The starting design was a nanobody that sat against a bacterial HicB family antitoxin mainly through CDR2, with help from CDR1. Every structure and effect on binding described here comes from computation, not experiment.

Target: MNTLTYKGYQGRFDYDSEADIFHGEILHLNDVVTFQGRSIDELKQALADSVEDYLELCAEVGKEPEKPFSGRFNLRISPALHQQIAKKAADAGVSINYWISDTLAHAIQ

Starting nanobody, numbered sequentially rather than by an antibody scheme: QVQLQESGGGLVQAGGSLRLSCAASGSGFPIKYMGWYRQAPGKQRELVAAISTDGIMIYANSVKGRFTISRDNAANTVYLQMNSLKPEDTAVYYCNVVGRDSWSGYDMYWGQGTQVTVSS

Structure prediction before any mutation:
Amino acid sequence: MNTLTYKGYQGRFDYDSEADIFHGEILHLNDVVTFQGRSIDELKQALADSVEDYLELCAEVGKEPEKPFSGRFNLRISPALHQQIAKKAADAGVSINYWISDTLAHAIQ
Amino acid sequence: QVQLQESGGGLVQAGGSLRLSCAASGSGFPIKYMGWYRQAPGKQRELVAAISTDGIMIYANSVKGRFTISRDNAANTVYLQMNSLKPEDTAVYYCNVVGRDSWSGYDMYWGQGTQVTVSS
């Protein structure tokens, strides 16, 4: 539960009692990006700095930076639910994608 | 003048392992990152892995979970641990160092390459 986020990258950190410091690593990547700090404020800054350095290194070597989640996935629902969602979105004056996204955002709060 | 010496290549059976190393010598210049590229016959040279001075490590998708890059800062040496090798990993592997020159840019230095051959 000790997590921080910067530009969509999620880092987890833990206390290292031998070094008396928190060490963190960005999750859900094959690439390795770490950060550390002695306070939450230091950890937030270190995460931001490490993510920016990661993006710069990727650009320099010509590699597309890894993204933990694209924000896109396939969904299969019943035809009846699809029709109901389409009607809800139309009544609200928004796209089906927007209506679903907004509804999901409320559900996870 | 930076000189790069690669070692550790050779012939190995599929599923096997090799460890490449590359020592940079003749440098007092700041190294920004070190890495490994490879080139198979008839193909362009491609990134395999890179490691920054800060310890950021990046990998090509084709080697994900099988290769590990590491660095000995005191020795200016970079390593590539190659596990679960496949015949498609067969290539000449080149060490690469990027460092800051005395001018305002970065210069890229290459080793002579070491052959890795993975038999089926």
């Amino acid at each position: 539960m000790n997590t921080l986020t910067y530009k969509g990258y999620q880092g987890r950190f833990d206390y290292d009692s031998e070094a008396d410091i928190f060490h963190g690593e960005i999750l859900h990547l094959n690439d390795v990006v770490t950060f550390q700090g002695r306070s939450i404020d230091e950890l937030k800054q270190a995460l931001a700095d490490s993510v920016e350095d990661y993006l710069e290194l990727c650009a320099e070597v010509g590699k597309e930076p890894e993204k933990p989640f694209s924000g896109r996935f396939n969904l299969r629902i019943s035809p009846a639910l699809h029709q109901q969602i389409a009607k809800k979105a139309a009544d609200a004056g928004v796209s089906i994608n927007y209506w679903i996204s907004d509804t999901l955002a409320h559900a996870i709060q | 003048q930076v000189q790069l010496q690669e070692s550790g290549g050779g012939l190995v059976q599929a599923g096997g392992s090799l460890r490449l190393s590359c020592a940079a010598s003749g440098s007092g210049f700041p190294i920004k990152y070190m890495g490994w590229y490879r080139q198979a016959p008839g193909k362009q040279r491609e990134l395999v892995a890179a490691i920054s001075t800060d310890g950021i490590m990046i990998y090509a998708n084709s080697v994900k979970g099988r290769f590990t890059i590491s660095r000995d800062n005191a020795a200016n040496t970079v390593y590539l641990q190659m596990n679960s090798l496949k015949p498609e990993d067969t290539a000449v592997y080149y060490c690469n160092v990027v460092g800051r020159d005395s001018w305002s840019g970065y210069d890229m230095y290459w080793g002579q390459g070491t052959q890795v051959t993975v038999s089926s």

The binder's Tyr33, Ile56 and Ile58 gathered around Leu57 on a target helix, and its Lys32 formed salt bridges to Glu56 and Glu60 on that helix. The backbone of binder Met57 and Tyr59 hydrogen-bonded to target loop residues Val32, Asp31 and Lys63. Each mutant was compared with the parent sequence, meaning the best design up to that point.

## Mutant 1: Tyr33Ser + Gly55Arg

Tyr33 in CDR1 had rested on target Leu57, Glu60 and Val61, while Gly55 in CDR2 only grazed target Val32. The mutant ranked level with the parent sequence and was not kept. Ser33 traded the ring's packing for a hydrogen bond to target Glu60, and Arg55 added little. New contacts from binder Leu47 and Ile58 may have helped offset the loss.

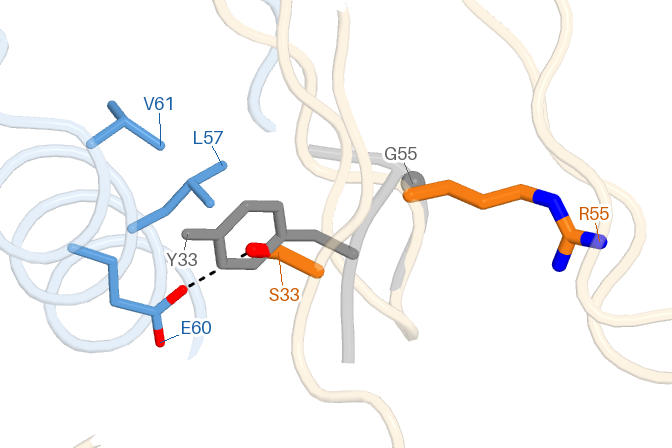
Tyr33Ser + Gly55Arg near target Leu57, Glu60 and Val61, with old side chains gray, new ones orange and target residues blue. These views use one predicted model apiece and draw its polar contacts as dashes; a bond that most other predictions lack is treated as absent in the text.

## Mutant 2: Met57Ile

Met57 in CDR2 had lain against target Val32 and paired with its backbone. This replacement was computed to be unfavorable and was dropped. Isoleucine retained both interactions, so the contacts did not explain the result.

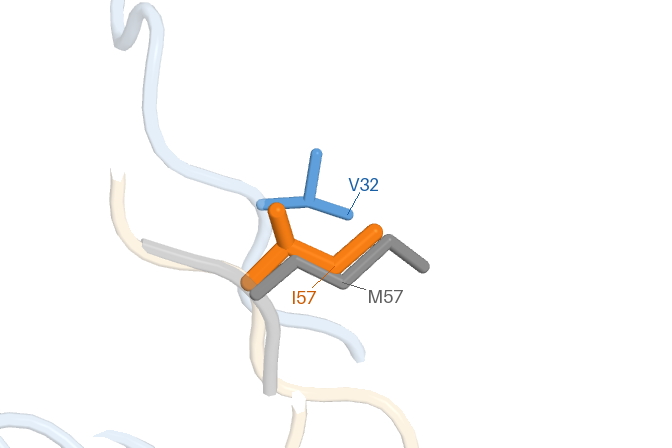
Met57Ile beside target Val32.

## Mutant 3: Ser52Asn

Ser52 in CDR2 had hardly reached target Leu57. The mutant ranked better and became the parent sequence. Asn52 settled against that leucine, and binder Ile58 gained contact with target Cys58. The longer side chain probably filled spare room while remaining polar enough to sit near target Asp53.

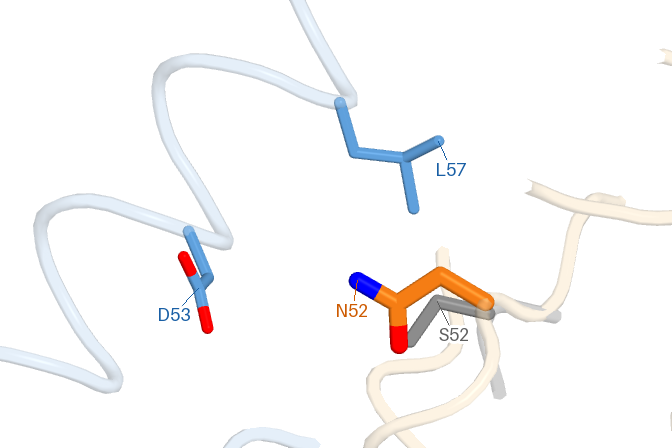
Ser52Asn with target Asp53 and Leu57.

## Mutant 4: Tyr59Thr

Tyr59 in CDR2 had hydrogen-bonded through its backbone to target Asp31 and Lys63. The ranking was essentially unchanged, and tyrosine stayed. Threonine made the same bonds, suggesting that the main chain mattered more here than the ring.

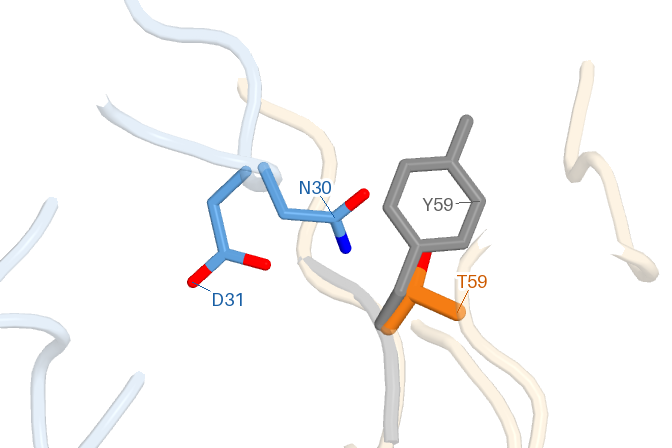
Tyr59Thr near target Asn30 and Asp31.

## Mutant 5: Ile58Lys + Tyr59Asn

Ile58 had nestled among target Asp31, Tyr54, Leu57, Cys58, Val61 and Lys63, next to the backbone bonds of binder Tyr59. The pair ranked far worse and was discarded, with no reliable placement on the target. Since position 59 had tolerated threonine, the likelier problem was a long, charged lysine in a largely nonpolar pocket.

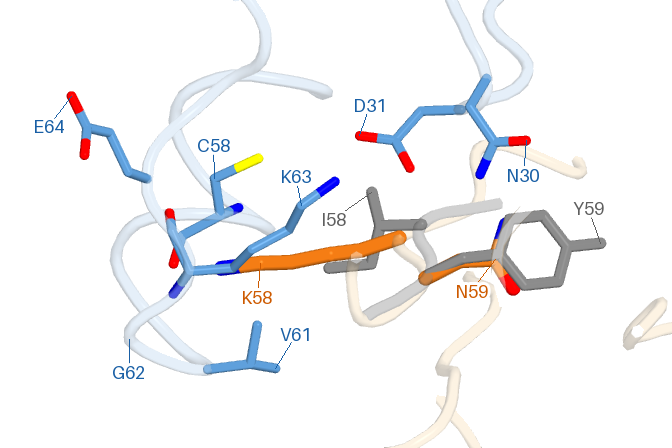
Ile58Lys + Tyr59Asn overlaid on the parent's pose, near target Asp31, Cys58, Val61 and Lys63.

## Mutant 6: Asn52Gly + Tyr59Phe

Asn52 had leaned on target Leu57, and Tyr59 had bonded to target Asp31 and Lys63. Together the replacements were computed to be unfavorable, so neither was kept. Phe59 preserved the backbone bonds, but Gly52 had no lasting contact. Binder Lys32 also lost target Glu60, while binder Tyr106 gained a hydrogen bond to target Glu56. Emptying the space beside the leucine was a plausible cost.

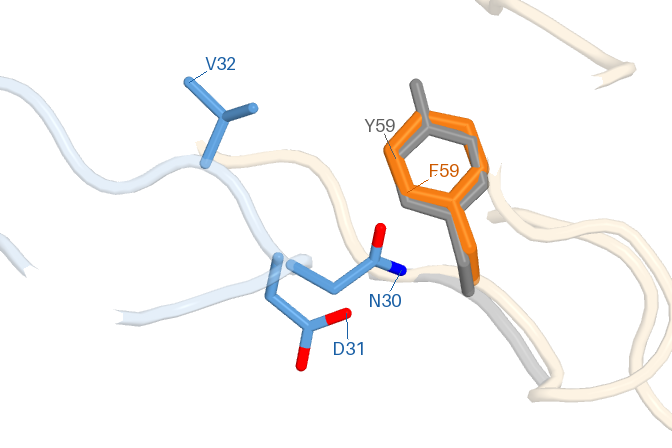
Tyr59Phe near target Asn30, Asp31 and Val32.

## Mutant 7: Asp54Ser + Ile58Thr

Asp54 in CDR2 had sat close to the like charge of target Asp53, and Ile58 had filled the pocket by target Tyr54 and Leu57. This mutant ranked worse and was set aside. Ser54 hydrogen-bonded to target Asp53. Thr58 bonded to target Asp31 and Lys63 but no longer packed against Tyr54, Cys58 or Val61. The new polar bonds apparently did not repay the lost nonpolar contact.

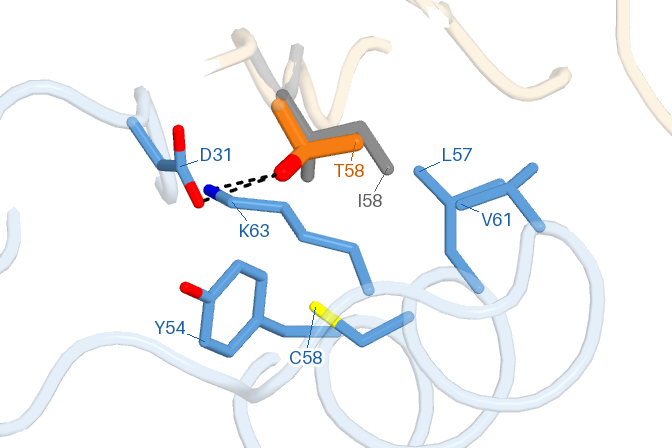
Ile58Thr among target Asp31, Tyr54, Leu57, Cys58, Val61 and Lys63.

## Mutant 8: Lys32His + Asp54Tyr + Met57Phe + Tyr59Lys

Lys32 had paired with target Glu56 and Glu60, Asp54 had faced target Asp53, and Met57 and Tyr59 had held the target loop. The combination ranked far worse and was rejected. No dependable pose emerged. Losing the lysine's charge and adding two bulky rings could both have contributed, but no single cause could be picked out.

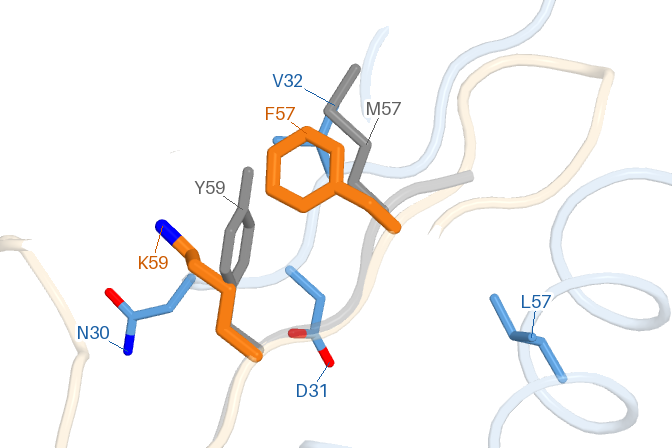
Tyr59Lys + Met57Phe with target Asn30, Asp31, Val32 and Leu57.

## Mutant 9: Tyr33Lys + Ile56Val + Ile58Leu + Tyr59Glu

Tyr33, Ile56 and Ile58 had all touched target Leu57, with Ile56 also reaching target Val33, Asp53 and Tyr54. Tyr59 had bonded to the target loop. The set was computed to be strongly unfavorable and went no further. Its pose was uncertain, perhaps because much of the hydrophobic core was reshaped at once.

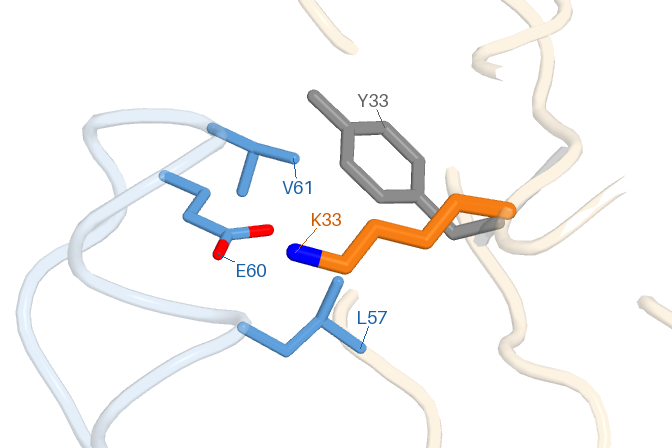
Tyr33Lys overlaid on the parent's pose, by target Leu57, Glu60 and Val61.

## Mutant 10: Tyr33Phe + Ala50Ile + Gly55Ser + Tyr59Met

Tyr33 had covered the target helix, Ala50 and Gly55 had brushed target Val61 and Val32 respectively, and Tyr59 had bonded to target Asp31 and Lys63. The mutant ranked far worse, leaving the parent sequence in place. Phe33 and Ile50 both met target Leu57, and Ser55 bonded to the target strand at Thr34. However, Met59 lost the backbone bonds, binder Asn52 left the leucine, and binder Lys32 left target Glu60. The larger residue at 50 may have crowded its neighbors.

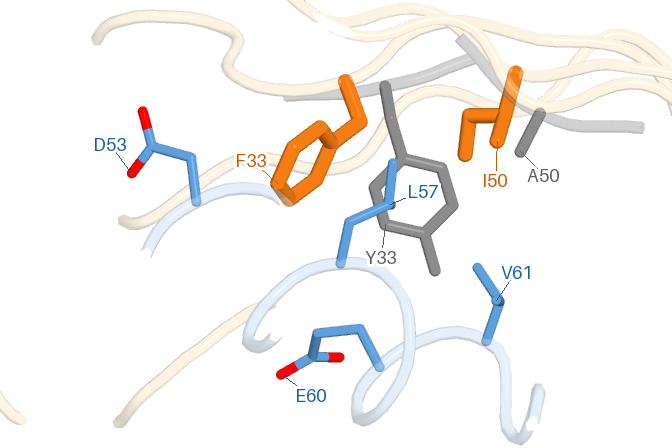
Tyr33Phe + Ala50Ile with target Asp53, Leu57, Glu60 and Val61.

## Mutant 11: Tyr33Phe + Asp54Glu + Ile58Thr + Tyr59Asp

Tyr33 and Ile58 had flanked target Leu57, Asp54 had neighbored target Asp53, and Tyr59 had bonded to the target loop. These replacements were computed to be unfavorable and were not adopted. Phe33 exchanged target Val61 for Glu56, Glu54 skimmed target Thr34, and Thr58 again swapped packing for hydrogen bonds. Asp59 kept the backbone bonds but put negative charge beside target Asp31. That repulsion, the more polar pocket residue, and lost contacts at binder Lys32 and Asn52 were all possible costs.

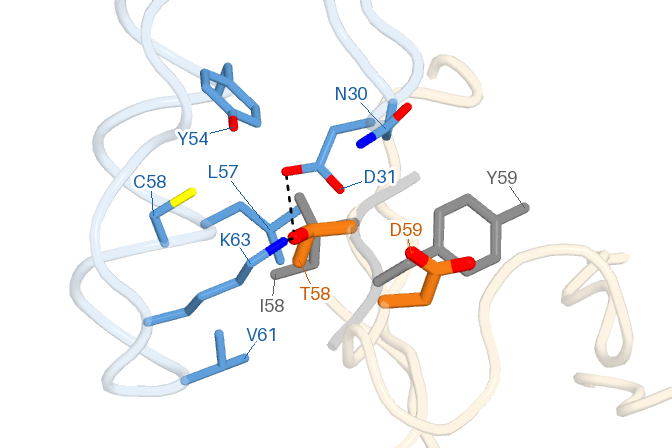
Ile58Thr + Tyr59Asp near target Asp31, Tyr54, Leu57 and Lys63.

## Mutant 12: Lys32Arg + Asp54Ser + Ile56Leu + Ile58Trp

Lys32 had bridged to the target glutamates, Asp54 had faced target Asp53, and both isoleucines had pressed on target Tyr54 and Leu57. The mutant ranked far worse and was abandoned. It could not be placed with confidence. A tryptophan too large for the pocket was a reasonable suspect, though it was not tested alone.

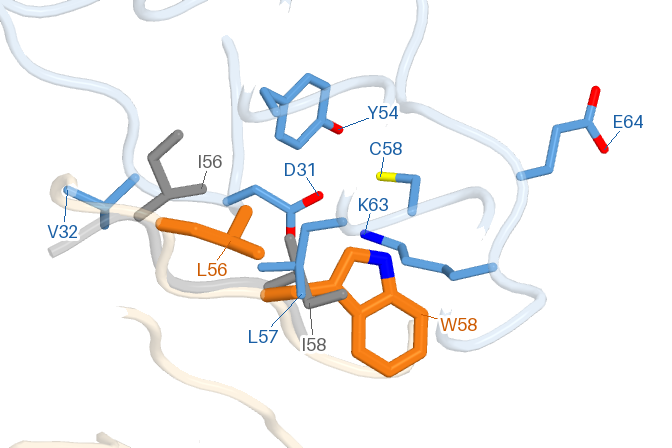
Ile58Trp + Ile56Leu overlaid on the parent's pose, near target Asp31, Tyr54, Leu57 and Cys58.

## Mutant 13: Asp54Glu + Ile58Val

Asp54 had lain near target Asp53, and Ile58 had spanned the pocket from target Asp31 to Val61. The pair was computed to be favorable, and both replacements entered the parent sequence. Glu54 only lightly touched target Thr34 and Asp53, without the close pairing of like charges. Val58 held target Asp31, Tyr54 and Leu57 but gave up Cys58, Val61 and Lys63. Reduced repulsion may have helped, with valine preserving the essential nonpolar packing.

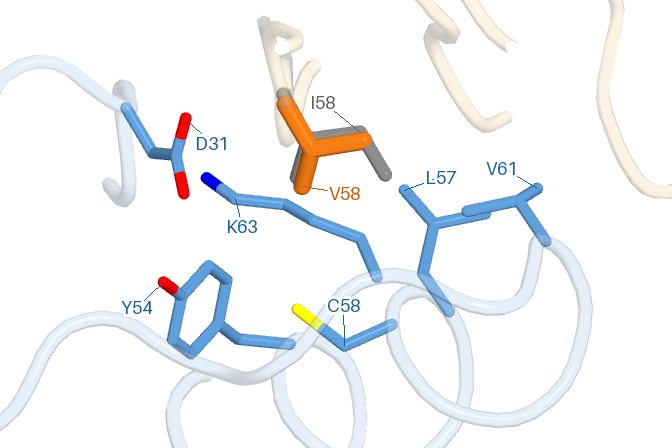
Ile58Val among target Asp31, Tyr54, Leu57, Cys58, Val61 and Lys63.

## Mutant 14: Glu54Asn + Met57Ile + Tyr106Arg + Met108Asp

Glu54 had skimmed target Thr34 and Asp53, and Met57 had paired with target Val32. Tyr106 and Met108 in CDR3 had no consistent contacts. The mutant ranked better, so all four were carried forward. Asn54 hydrogen-bonded to target Asp53, Arg106 formed a salt bridge to target Glu60, Ile57 matched methionine's contacts, and Asp108 stayed clear. A neutral donor facing the aspartate made chemical sense, but credit could not be assigned. Met57Ile had ranked worse alone and may simply have ridden along.

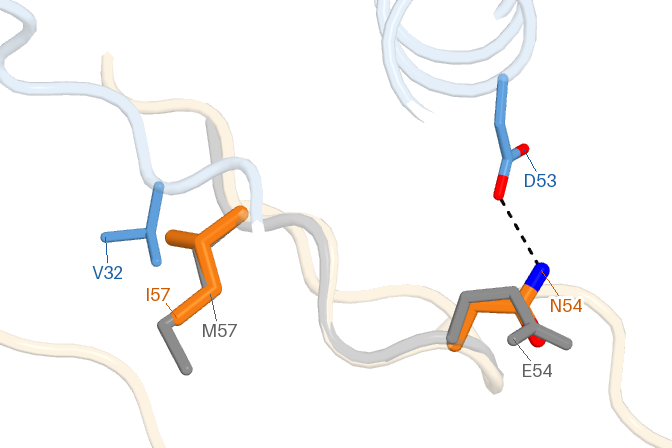
Met57Ile + Glu54Asn with target Val32 and Asp53.

## Mutant 15: Tyr33Gly + Asn52Thr + Gly55Glu + Ile57Trp

Tyr33 and Asn52 had packed against target Leu57, with Asn52 also bonding to target Asp53. Gly55 and Ile57 had bordered target Val32. This combination was computed to be strongly unfavorable and was dropped. Thr52 kept the leucine but lost the aspartate, Trp57 retained the backbone pairing, and Glu55 bonded to target Thr34. Gly33 made no stable contact, while binder Ile56 lost target Leu57 and binder Lys32 lost its salt bridge. A looser grip on the helix probably outweighed the gains.

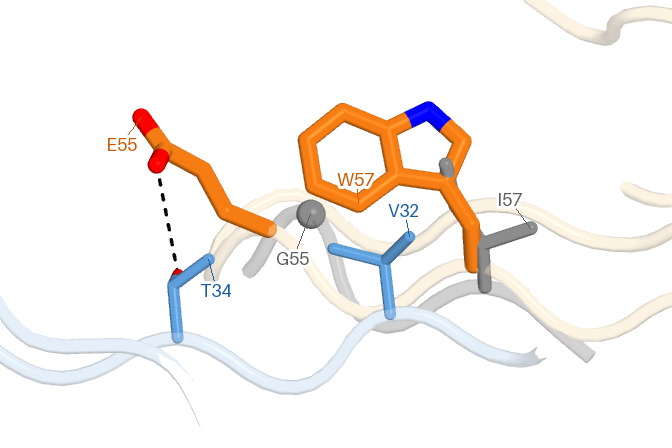
Ile57Trp + Gly55Glu beside target Val32 and Thr34.

## Mutant 16: Arg106Asp

Arg106 had formed a salt bridge with target Glu60. Reversing its charge made no appreciable difference to the ranking, and arginine remained. Asp106 sat near the glutamate with no evident penalty, so the bridge probably contributed little, perhaps because water screened it.

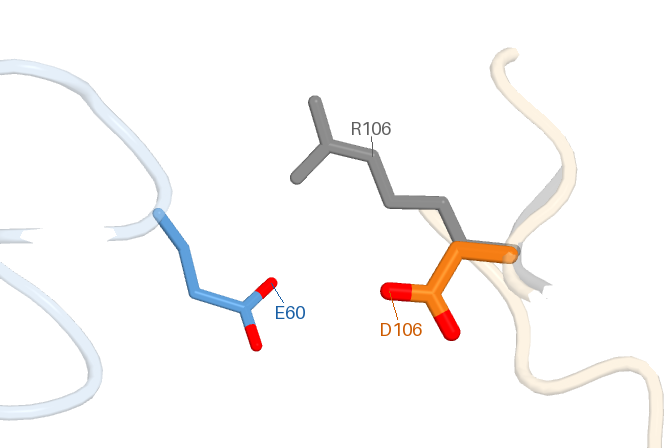
Arg106Asp beside target Glu60.

## Mutant 17: Tyr33His + Ile57Phe

Tyr33 had covered target Leu57, Glu60 and Val61, and Ile57 had paired with target Val32. The mutant ranked worse and was not retained. His33 touched the leucine and hydrogen-bonded to the glutamate but lost Val61, while Phe57 kept the old contacts. Serine had shed more packing at 33 without a net penalty, so the contacts left the cause unclear.

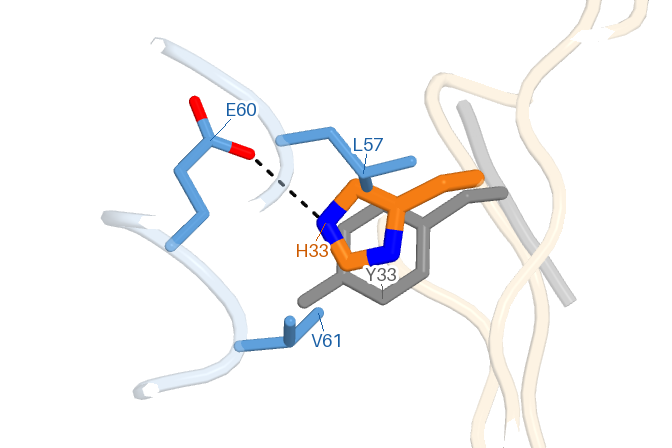
Tyr33His by target Leu57, Glu60 and Val61.

## Mutant 18: Asn52Leu + Ile57Met + Val58Tyr + Tyr59Glu

Asn52 had engaged target Asp53 and Leu57, Val58 had occupied the pocket, and Ile57 and Tyr59 had bonded to the target loop. The replacements were computed to be strongly unfavorable and were discarded. No trustworthy pose was found. Tyrosine may have overfilled the pocket, and the loss of Asn52's hydrogen bond or an acid near target Asp31 could have added to the problem.

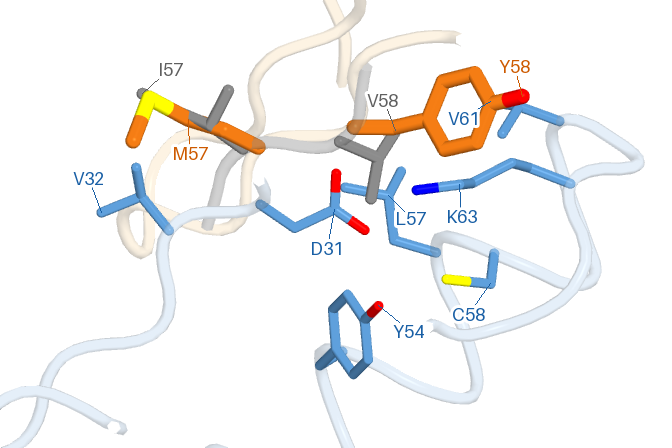
Val58Tyr + Ile57Met overlaid on the parent's pose, near target Asp31, Val32, Tyr54 and Leu57.

## The resulting design

Mutant 14 was the overall best. It ranked far better than the start, had a confidently predicted interface, and carried Ser52Asn + Asp54Asn + Met57Ile + Ile58Val + Tyr106Arg + Met108Asp.

Final sequence: QVQLQESGGGLVQAGGSLRLSCAASGSGFPIKYMGWYRQAPGKQRELVAAINTNGIIVYANSVKGRFTISRDNAANTVYLQMNSLKPEDTAVYYCNVVGRDSWSGRDDYWGQGTQVTVSS

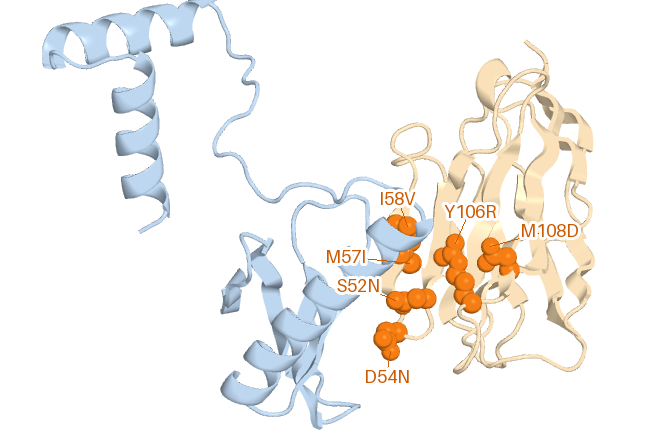
The final complex, with the target pale blue, the binder pale orange and side chains that differ from the start as orange spheres.

The predictions favored a compact nonpolar cluster around target Leu57 and Tyr54, built from binder Tyr33, Ile56 and a small branched residue, valine or isoleucine, at 58. Every mutant with a polar, aromatic or leucine side chain at 58 ranked worse, though always alongside other replacements. Tyrosine at 33 was never bettered, but a mutant with serine matched it.

At the polar edge, the preferred design offered target Asp53 neutral hydrogen-bonding partners, Asn52 and Asn54, and kept binder Lys32 paired with target Glu60. The charge at binder 106 mattered little. Positions 57 and 59 held the target loop largely through their backbones, with methionine favored over isoleucine at 57 in the only direct comparison, and threonine tolerated at 59.

The predictions argued against bulk or charge at 58, acids near target Asp31, and giving up packing on the helix for extra hydrogen bonds to target Thr34.